# Side-chain changes in an antibody Fv modelled against an archaeal ATP-cone protein

The target was an ATP-cone domain-containing protein from Archaea, possibly represented here by a single domain.

Target sequence: MATNVVKKSGEKEPFEHKKIVDSILTTGAPPDVAAQIADEVEEAVEEEVSTEQIRNMVLQKLGNIKQEWVDSWKEYEKTKGEE

Starting Fv: VH: DVQLQESGPSLVKPSQTLSLTCSVTGDSVSSGAWSWIRKFPGNRLEYMGYVLNDGNTYYNPSLKSRISITRDTSKNQYYLDLNSVTTEDTATYYCANSGLQYWGQGTLVTVSA VL: DIVLTQSPATLSVTPGNSVSLSCRASQSILRHLHWYQQKSHESPRLLIKAASTLLSGIPSRFSGSGSGTDFTLSINSVETEDFGMYFCQQYGEMPLTFGGGTKLEIK

The two are predicted to dock like this:
Amino acid sequence: MATNVVKKSGEKEPFEHKKIVDSILTTGAPPDVAAQIADEVEEAVEEEVSTEQIRNMVLQKLGNIKQEWVDSWKEYEKTKGEE
Amino acid sequence: DVQLQESGPSLVKPSQTLSLTCSVTGDSVSSGAWSWIRKFPGNRLEYMGYVLNDGNTYYNPSLKSRISITRDTSKNQYYLDLNSVTTEDTATYYCANSGLQYWGQGTLVTVSA
Amino acid sequence: DIVLTQSPATLSVTPGNSVSLSCRASQSILRHLHWYQQKSHESPRLLIKAASTLLSGIPSRFSGSGSGTDFTLSINSVETEDFGMYFCQQYGEMPLTFGGGTKLEIK
């Protein structure tokens, strides 16, 4: 089943596992953690999911391991203007 | 599916630079982390480092002054350079993707005078 | 660096019997542990991710358990194709590290 991500603008795009991986890698988390979280999120999401829902899932999973990765993610968001 | 293939010389002299190429198909090196791992005689595996989608790198501290990992997105390849090799660098070298699920077949590099 | 100690170094088994391979971490890695199989002349094959999650295409006779520092790979009713090397790998922190391996061989 194809899952679509609904952006803040209302636009839809296909779910992309590798965008999640790349975002997690910016935190300094191990590559295996990035791949694992992306897999878990992909398995957990429904046919449609918002970017906010994906973000919250990822941050919860990162925080269960190391808060410093959550902090790094939020620092990255400040430079990109996305939440 | 994702495939990785190592290439480069099988014999390198001490003090020279060991240079290897990993060719990737089925995925793009402009995304994810792209790793090098080596296996010494005696079955000891060592994680060497990675290059990220933006060109940033991580190097195992044991190799930091000698190692360089780079990528060429136009060729969909990434590279290992290991400087000042000794016989202790004799190993089978593997490239692998972010989750270390897909590995190349491995290439044995012997460092010998 | 996190040290992974695998035991035994060699395990001799008659096909049809069940075995357990041990991996012990020098500090807690939660469940951040992978298991690999490597046969002669092949690259490592990922069997189990996150301590217990079996990858698609891996026979159900393989299972993983454990958390923290003690991990086990179990093979129920070993088949002749299962002989080879088994490695654990942690991803709780960088650098990633591997265990020394267990050689599974025919008795």

The site comprised helical target residues Lys18, Val21, Asp22, Leu25, Pro31, Asp32, Val33, Ala35, Gln36, Asp39, Asn64, Ile65 and Trp69, with Ala29, Pro30 and Lys66 in loops. Antibody residues carry H: (heavy) or L: (light) and are numbered sequentially along each chain; unprefixed residues belong to the target.

Every structure and outcome was a computed prediction, with nothing measured in a laboratory. Each candidate was built from, and compared with, the best design so far.

## L:His32Phe

Changing L:His32 to Phe in CDR-L1 made the candidate rank worse. The histidine had packed against target Ile65, whereas the variant had no reliable pose. The larger ring may have fitted poorly despite its hydrophobic neighbour.

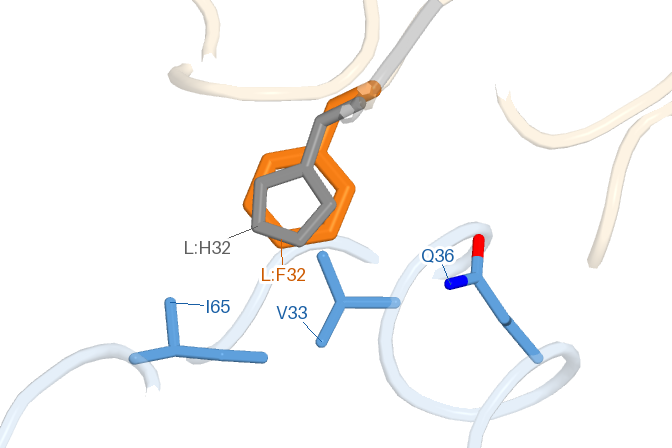
L:His32Phe with target Val33, Gln36 and Ile65; close-ups show the old side chain in gray, the new one in orange and target residues in blue. Only one of the repeated predictions is pictured each time, with dashes for its possible hydrogen bonds; the text goes by what most predictions agree on, which may be fewer bonds.

## L:Leu96Val

L:Leu96Val, in CDR-L3, was predicted to destabilize the complex. Leucine had only grazed target Pro30 and Asp32, and the variant could not be placed confidently. Leucine's length and shape may have mattered more than those light contacts suggested.

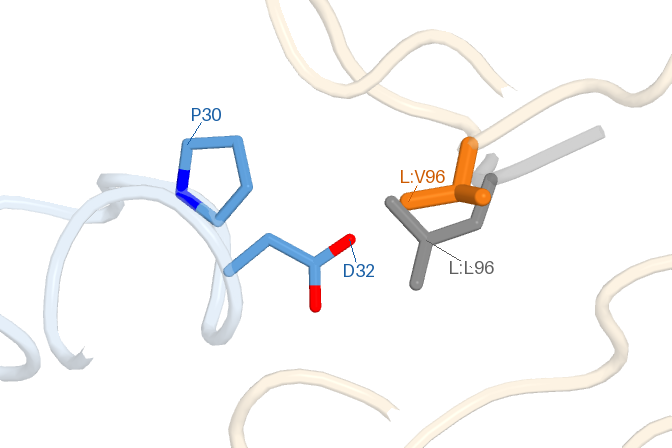
L:Leu96Val with target Pro30 and Asp32.

## H:Ser31Ala

The CDR-H1 change H:Ser31Ala ranked worse. Serine had packed against target Lys18 and hydrogen-bonded to Asp22. Alanine lacks the hydroxyl and may have suited these charged neighbours less well, although no dependable pose was available to check this.

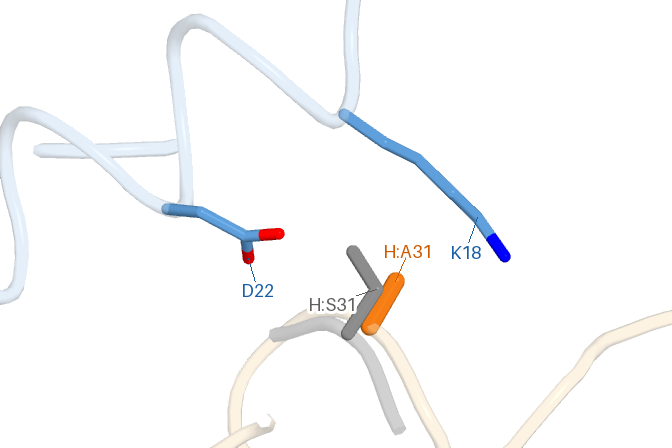
H:Ser31Ala with target Lys18 and Asp22.

## H:Gly32Lys

With H:Gly32Lys in CDR-H1, the complex was predicted to be less stable. Glycine had hydrogen-bonded to target Asp22 through its backbone, and the variant's placement was uncertain. Lysine could in principle pair with aspartate, but a side chain here may have obstructed the backbone's close approach.

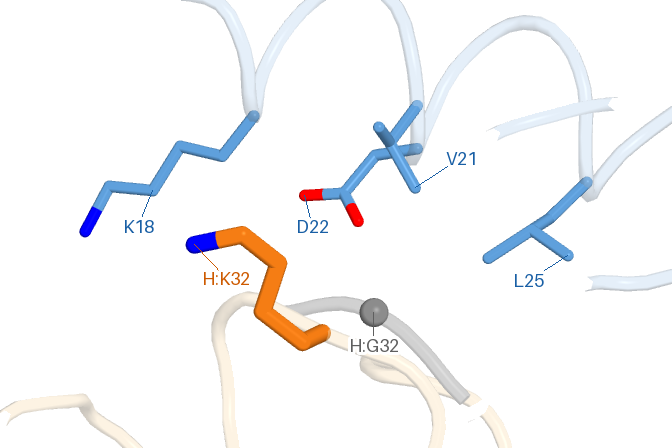
H:Gly32Lys, laid onto the earlier design's pose, with target Lys18, Val21, Asp22 and Leu25.

## H:Ser98Val

The candidate carrying H:Ser98Val in CDR-H3 ranked worse. Serine had lightly touched target Val21, Pro31 and Asp32, while valine gave no trustworthy pose. The space may have been too tight for a branched side chain.

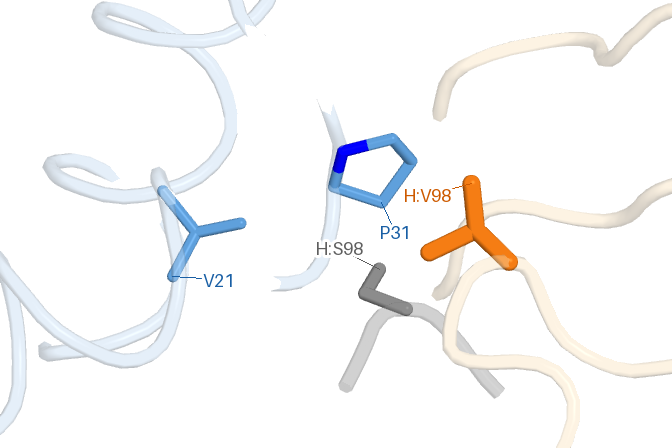
H:Ser98Val with target Val21 and Pro31.

## H:Gly32Asn

H:Gly32Asn was predicted to destabilize the complex. No convincing pose emerged to show whether the backbone bond to target Asp22 survived. Asparagine is shorter than lysine and uncharged, which suggested a need for glycine's small size or backbone flexibility.

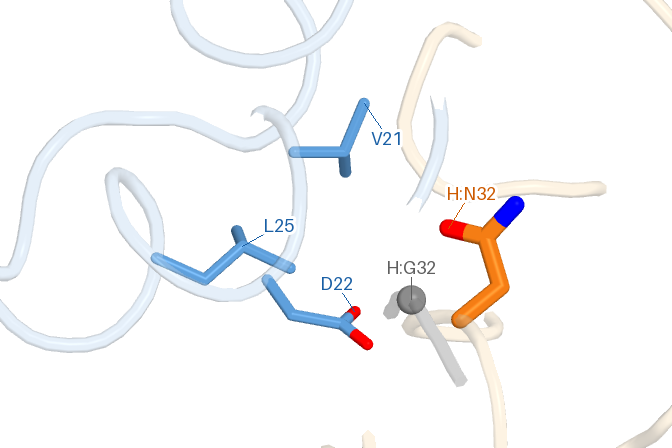
H:Gly32Asn, laid onto the earlier design's pose, with target Val21, Asp22 and Leu25.

## L:His32Leu

L:His32Leu ranked better and became the best design so far. Like histidine, leucine packed against target Ile65, so the contact partner was unchanged. A flexible aliphatic side chain plausibly matched the isoleucine better than either polar histidine or the rigid phenylalanine ring.

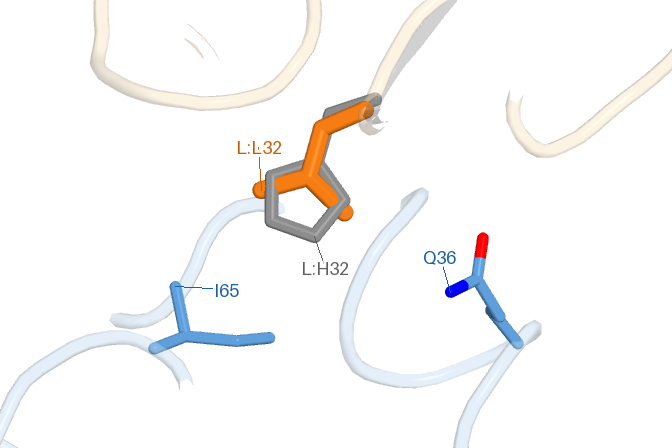
L:His32Leu with target Gln36 and Ile65.

## L:Leu96Phe

Introducing L:Leu96Phe gave a worse-ranking candidate. Phenylalanine packed against target Pro30, Pro31 and Asp32, more extensively than leucine had. However, L:Gln89 lost its hydrogen bond to Asp32, and L:Met94 lost its packing on Pro31. The ring apparently gained contact at its neighbours' expense.

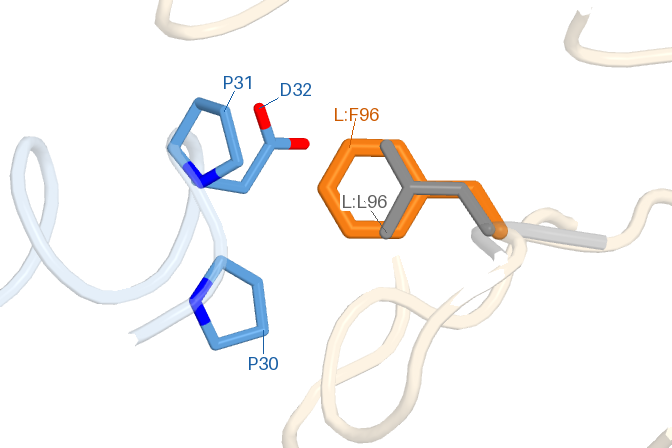
L:Leu96Phe with target Pro30, Pro31 and Asp32.

## H:Ser98Asp and L:Leu32Phe

Together, H:Ser98Asp and L:Leu32Phe were predicted to destabilize the complex. In place of serine's light contacts, H:Asp98 formed a backbone-to-backbone hydrogen bond with target Asp32, while L:Phe32 kept the Ile65 packing and added Gln36. These gains did not explain the result. A larger, acidic residue near Asp32 may have been costly, as may the ring, but their effects were not separated.

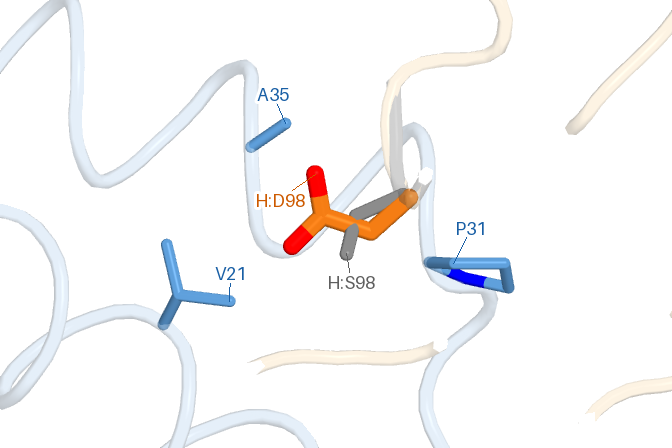
H:Ser98Asp with target Val21, Pro31 and Ala35.

## H:Gly99Asn

H:Gly99Asn, in CDR-H3, ranked worse. Both glycine and asparagine only brushed target Asp32 and Ala35, so the contacts offered no explanation. The loop may have depended on glycine's flexibility.

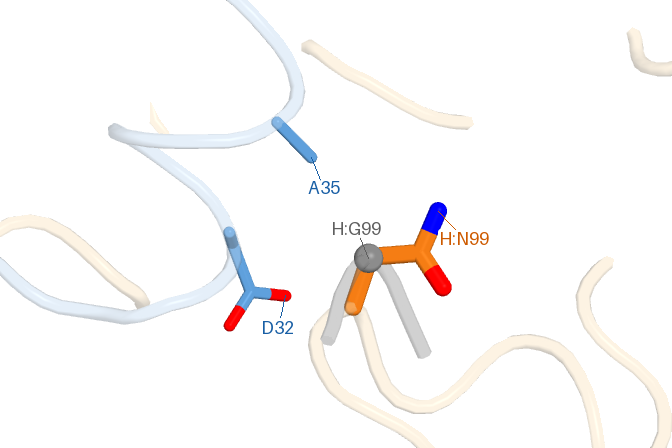
H:Gly99Asn with target Asp32 and Ala35.

## H:Ser98Leu

A large destabilization was predicted for H:Ser98Leu. Serine's slight contacts with target Val21, Pro31 and Asp32 gave way to an unresolved pose. Together with the valine result, this suggested little room for hydrophobic bulk, even beside nonpolar target residues.

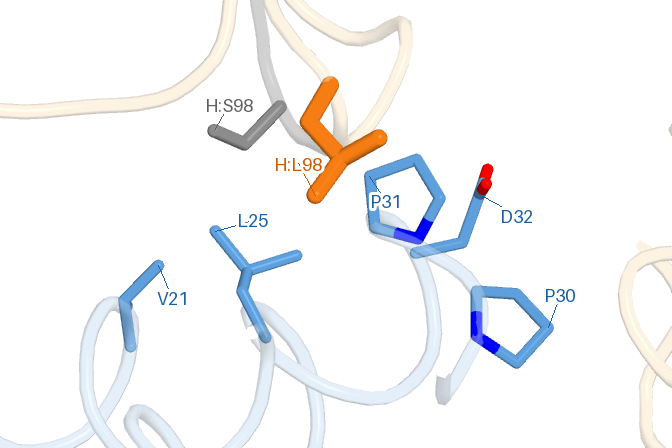
H:Ser98Leu, laid onto the earlier design's pose, with target Val21, Leu25, Pro30, Pro31 and Asp32.

## H:Ala33Ile and L:Leu30Ile

The pair H:Ala33Ile (CDR-H1) and L:Leu30Ile (CDR-L1) ranked far worse. Alanine had packed against target Leu25 and leucine against Ile65, but the variant could not be positioned reliably. Added bulk at the first position or altered branching at the second could have disturbed the fit; neither was tested alone.

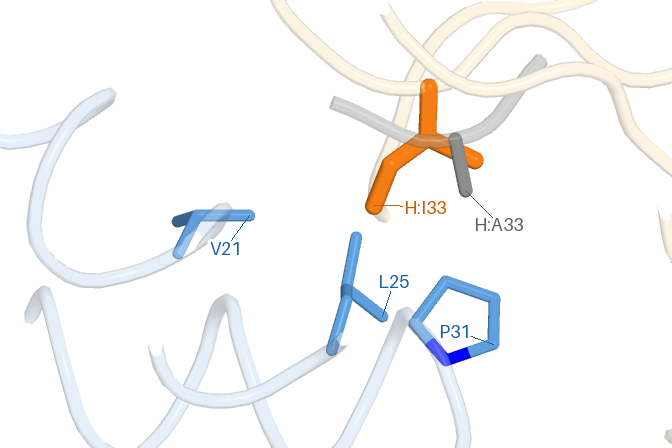
H:Ala33Ile with target Val21, Leu25 and Pro31.

## H:Gly32Ser and L:Leu96Gly

Combining H:Gly32Ser with L:Leu96Gly was predicted to destabilize the complex greatly. The original residues had supplied the backbone bond to target Asp22 and light contact with Pro30 and Asp32, respectively, and no credible pose remained. Earlier changes at both positions had been unfavourable, so either could have contributed.

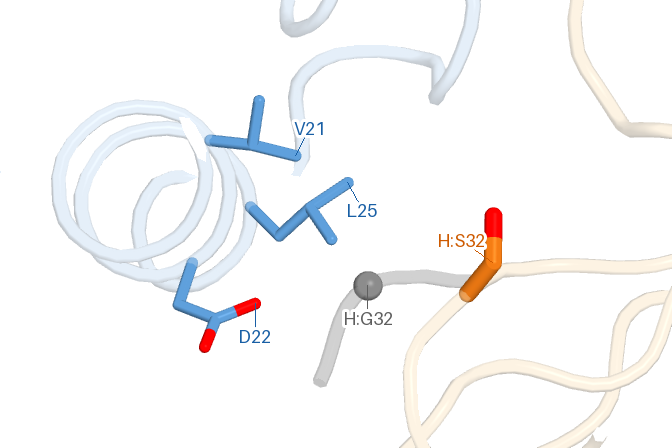
H:Gly32Ser with target Val21, Asp22 and Leu25.

## H:Asn56Arg

The CDR-H2 change H:Asn56Arg was predicted to stabilize the complex and was carried forward alongside L:Leu32. Asparagine had made no consistent target contact, whereas the longer arginine just reached Thr26. So slight a contact hardly explained the gain. Positive charge may have suited this acidic target, although no salt bridge appeared at this position.

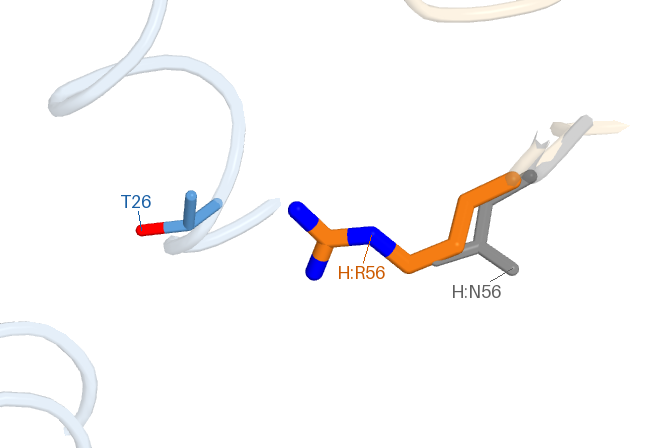
H:Asn56Arg with target Thr26.

## L:Glu93Gln

L:Glu93Gln, in CDR-L3, ranked about the same and was not adopted. Glutamate had grazed target Pro30 and Lys66, and glutamine grazed only Pro30. The negative charge near the lysine seemed to contribute little.

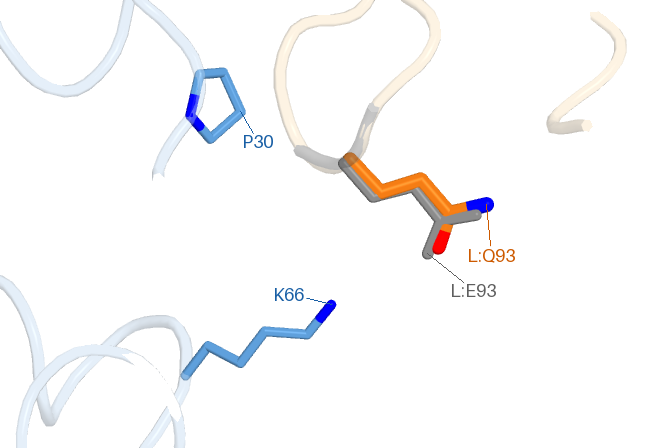
L:Glu93Gln with target Pro30 and Lys66.

## L:Leu32Trp

With L:Leu32Trp, the candidate ranked far worse. Leucine had packed against target Ile65, while tryptophan left the pose in doubt. As with phenylalanine, a bulky aromatic ring seemed a poor fit here.

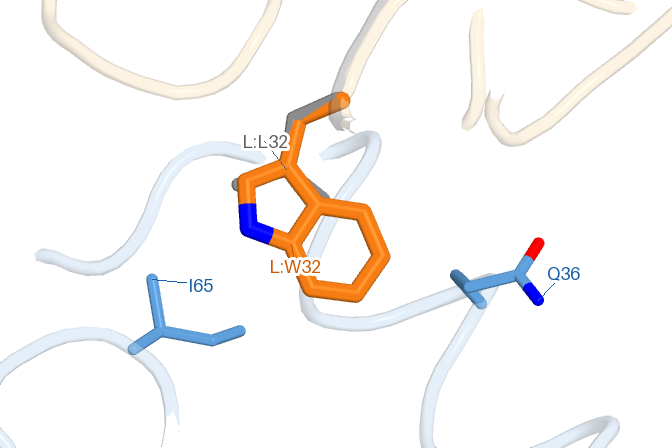
L:Leu32Trp with target Gln36 and Ile65.

## H:Leu52Pro and L:Gly92Val

H:Leu52Pro (CDR-H2) and L:Gly92Val (CDR-L3) together ranked better, and both were kept. Proline only skimmed target Leu25, where leucine had packed. Valine retained glycine's light contacts with Pro30, Lys66 and Trp69 and also brushed Ile65. Elsewhere, H:Tyr50 gained packing on Leu25, H:Asn53 on Asp22 and L:His34 on Asp32, while H:Ser31 lost its hydrogen bond to Asp22, suggesting that this bond was dispensable in the new setting. The interface may have settled into a closer fit, but neither change could be credited alone.

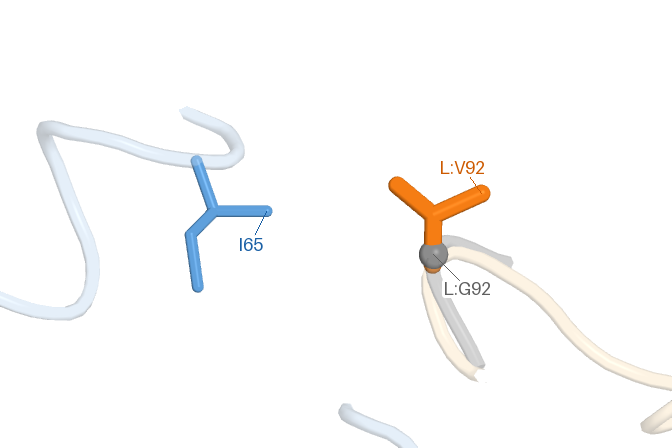
L:Gly92Val with target Ile65.

## The final design

The best design overall carried H:Leu52Pro, H:Asn56Arg, L:His32Leu and L:Gly92Val. It ranked far better than the starting Fv, and its interface was predicted with confidence.

Final Fv: VH: DVQLQESGPSLVKPSQTLSLTCSVTGDSVSSGAWSWIRKFPGNRLEYMGYVPNDGRTYYNPSLKSRISITRDTSKNQYYLDLNSVTTEDTATYYCANSGLQYWGQGTLVTVSA VL: DIVLTQSPATLSVTPGNSVSLSCRASQSILRLLHWYQQKSHESPRLLIKAASTLLSGIPSRFSGSGSGTDFTLSINSVETEDFGMYFCQQYVEMPLTFGGGTKLEIK

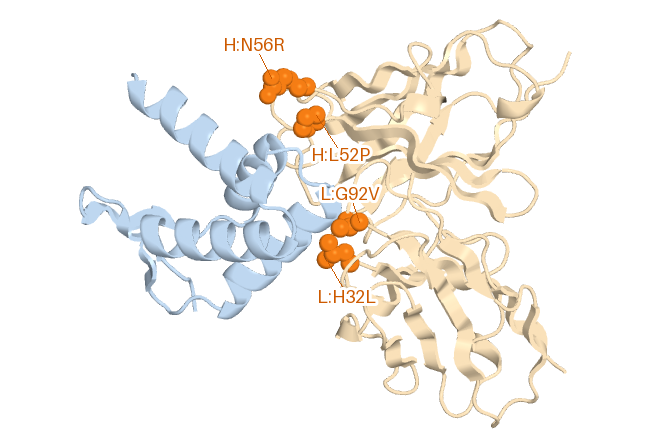
The whole final complex, with the target in pale blue, the binder in pale orange and side chains that differ from the start as orange spheres.

## What the predictions favoured at this site

The predictions favoured polar partners for the target's charged residues. In the final design, H:Asp27 formed a salt bridge with Lys18, and framework L:Lys49 formed one with Asp39. Target Asp22 was hydrogen-bonded by H:Asn53 and the H:Gly32 backbone. Target Asp32 was hydrogen-bonded by L:Gln89 and the H:Ser98 backbone, and enclosed by L:His34, L:Tyr91 and L:Leu96. L:Tyr91 also packed on Val33 and hydrogen-bonded to Gln36.

The nonpolar patches were matched by closely fitting side chains: H:Ala33 and H:Tyr50 on Leu25 and Pro31, L:Met94 on Pro30 and Pro31, and L:Leu30 and L:Leu32 on Ile65. Glycine was preferred at H:32 and H:99, serine at H:31 and H:98, and leucine at L:32 and L:96. Arginine helped at peripheral H:56, as did H:Pro52 and L:Val92 as a pair.

The predictions argued against adding side chains at those two heavy-chain glycines, enlarging H:98, placing aromatic rings at L:32, and either shrinking or enlarging L:96. Extra contact at one residue was no advantage when it came with the loss of established interactions around target Pro31 and Asp32.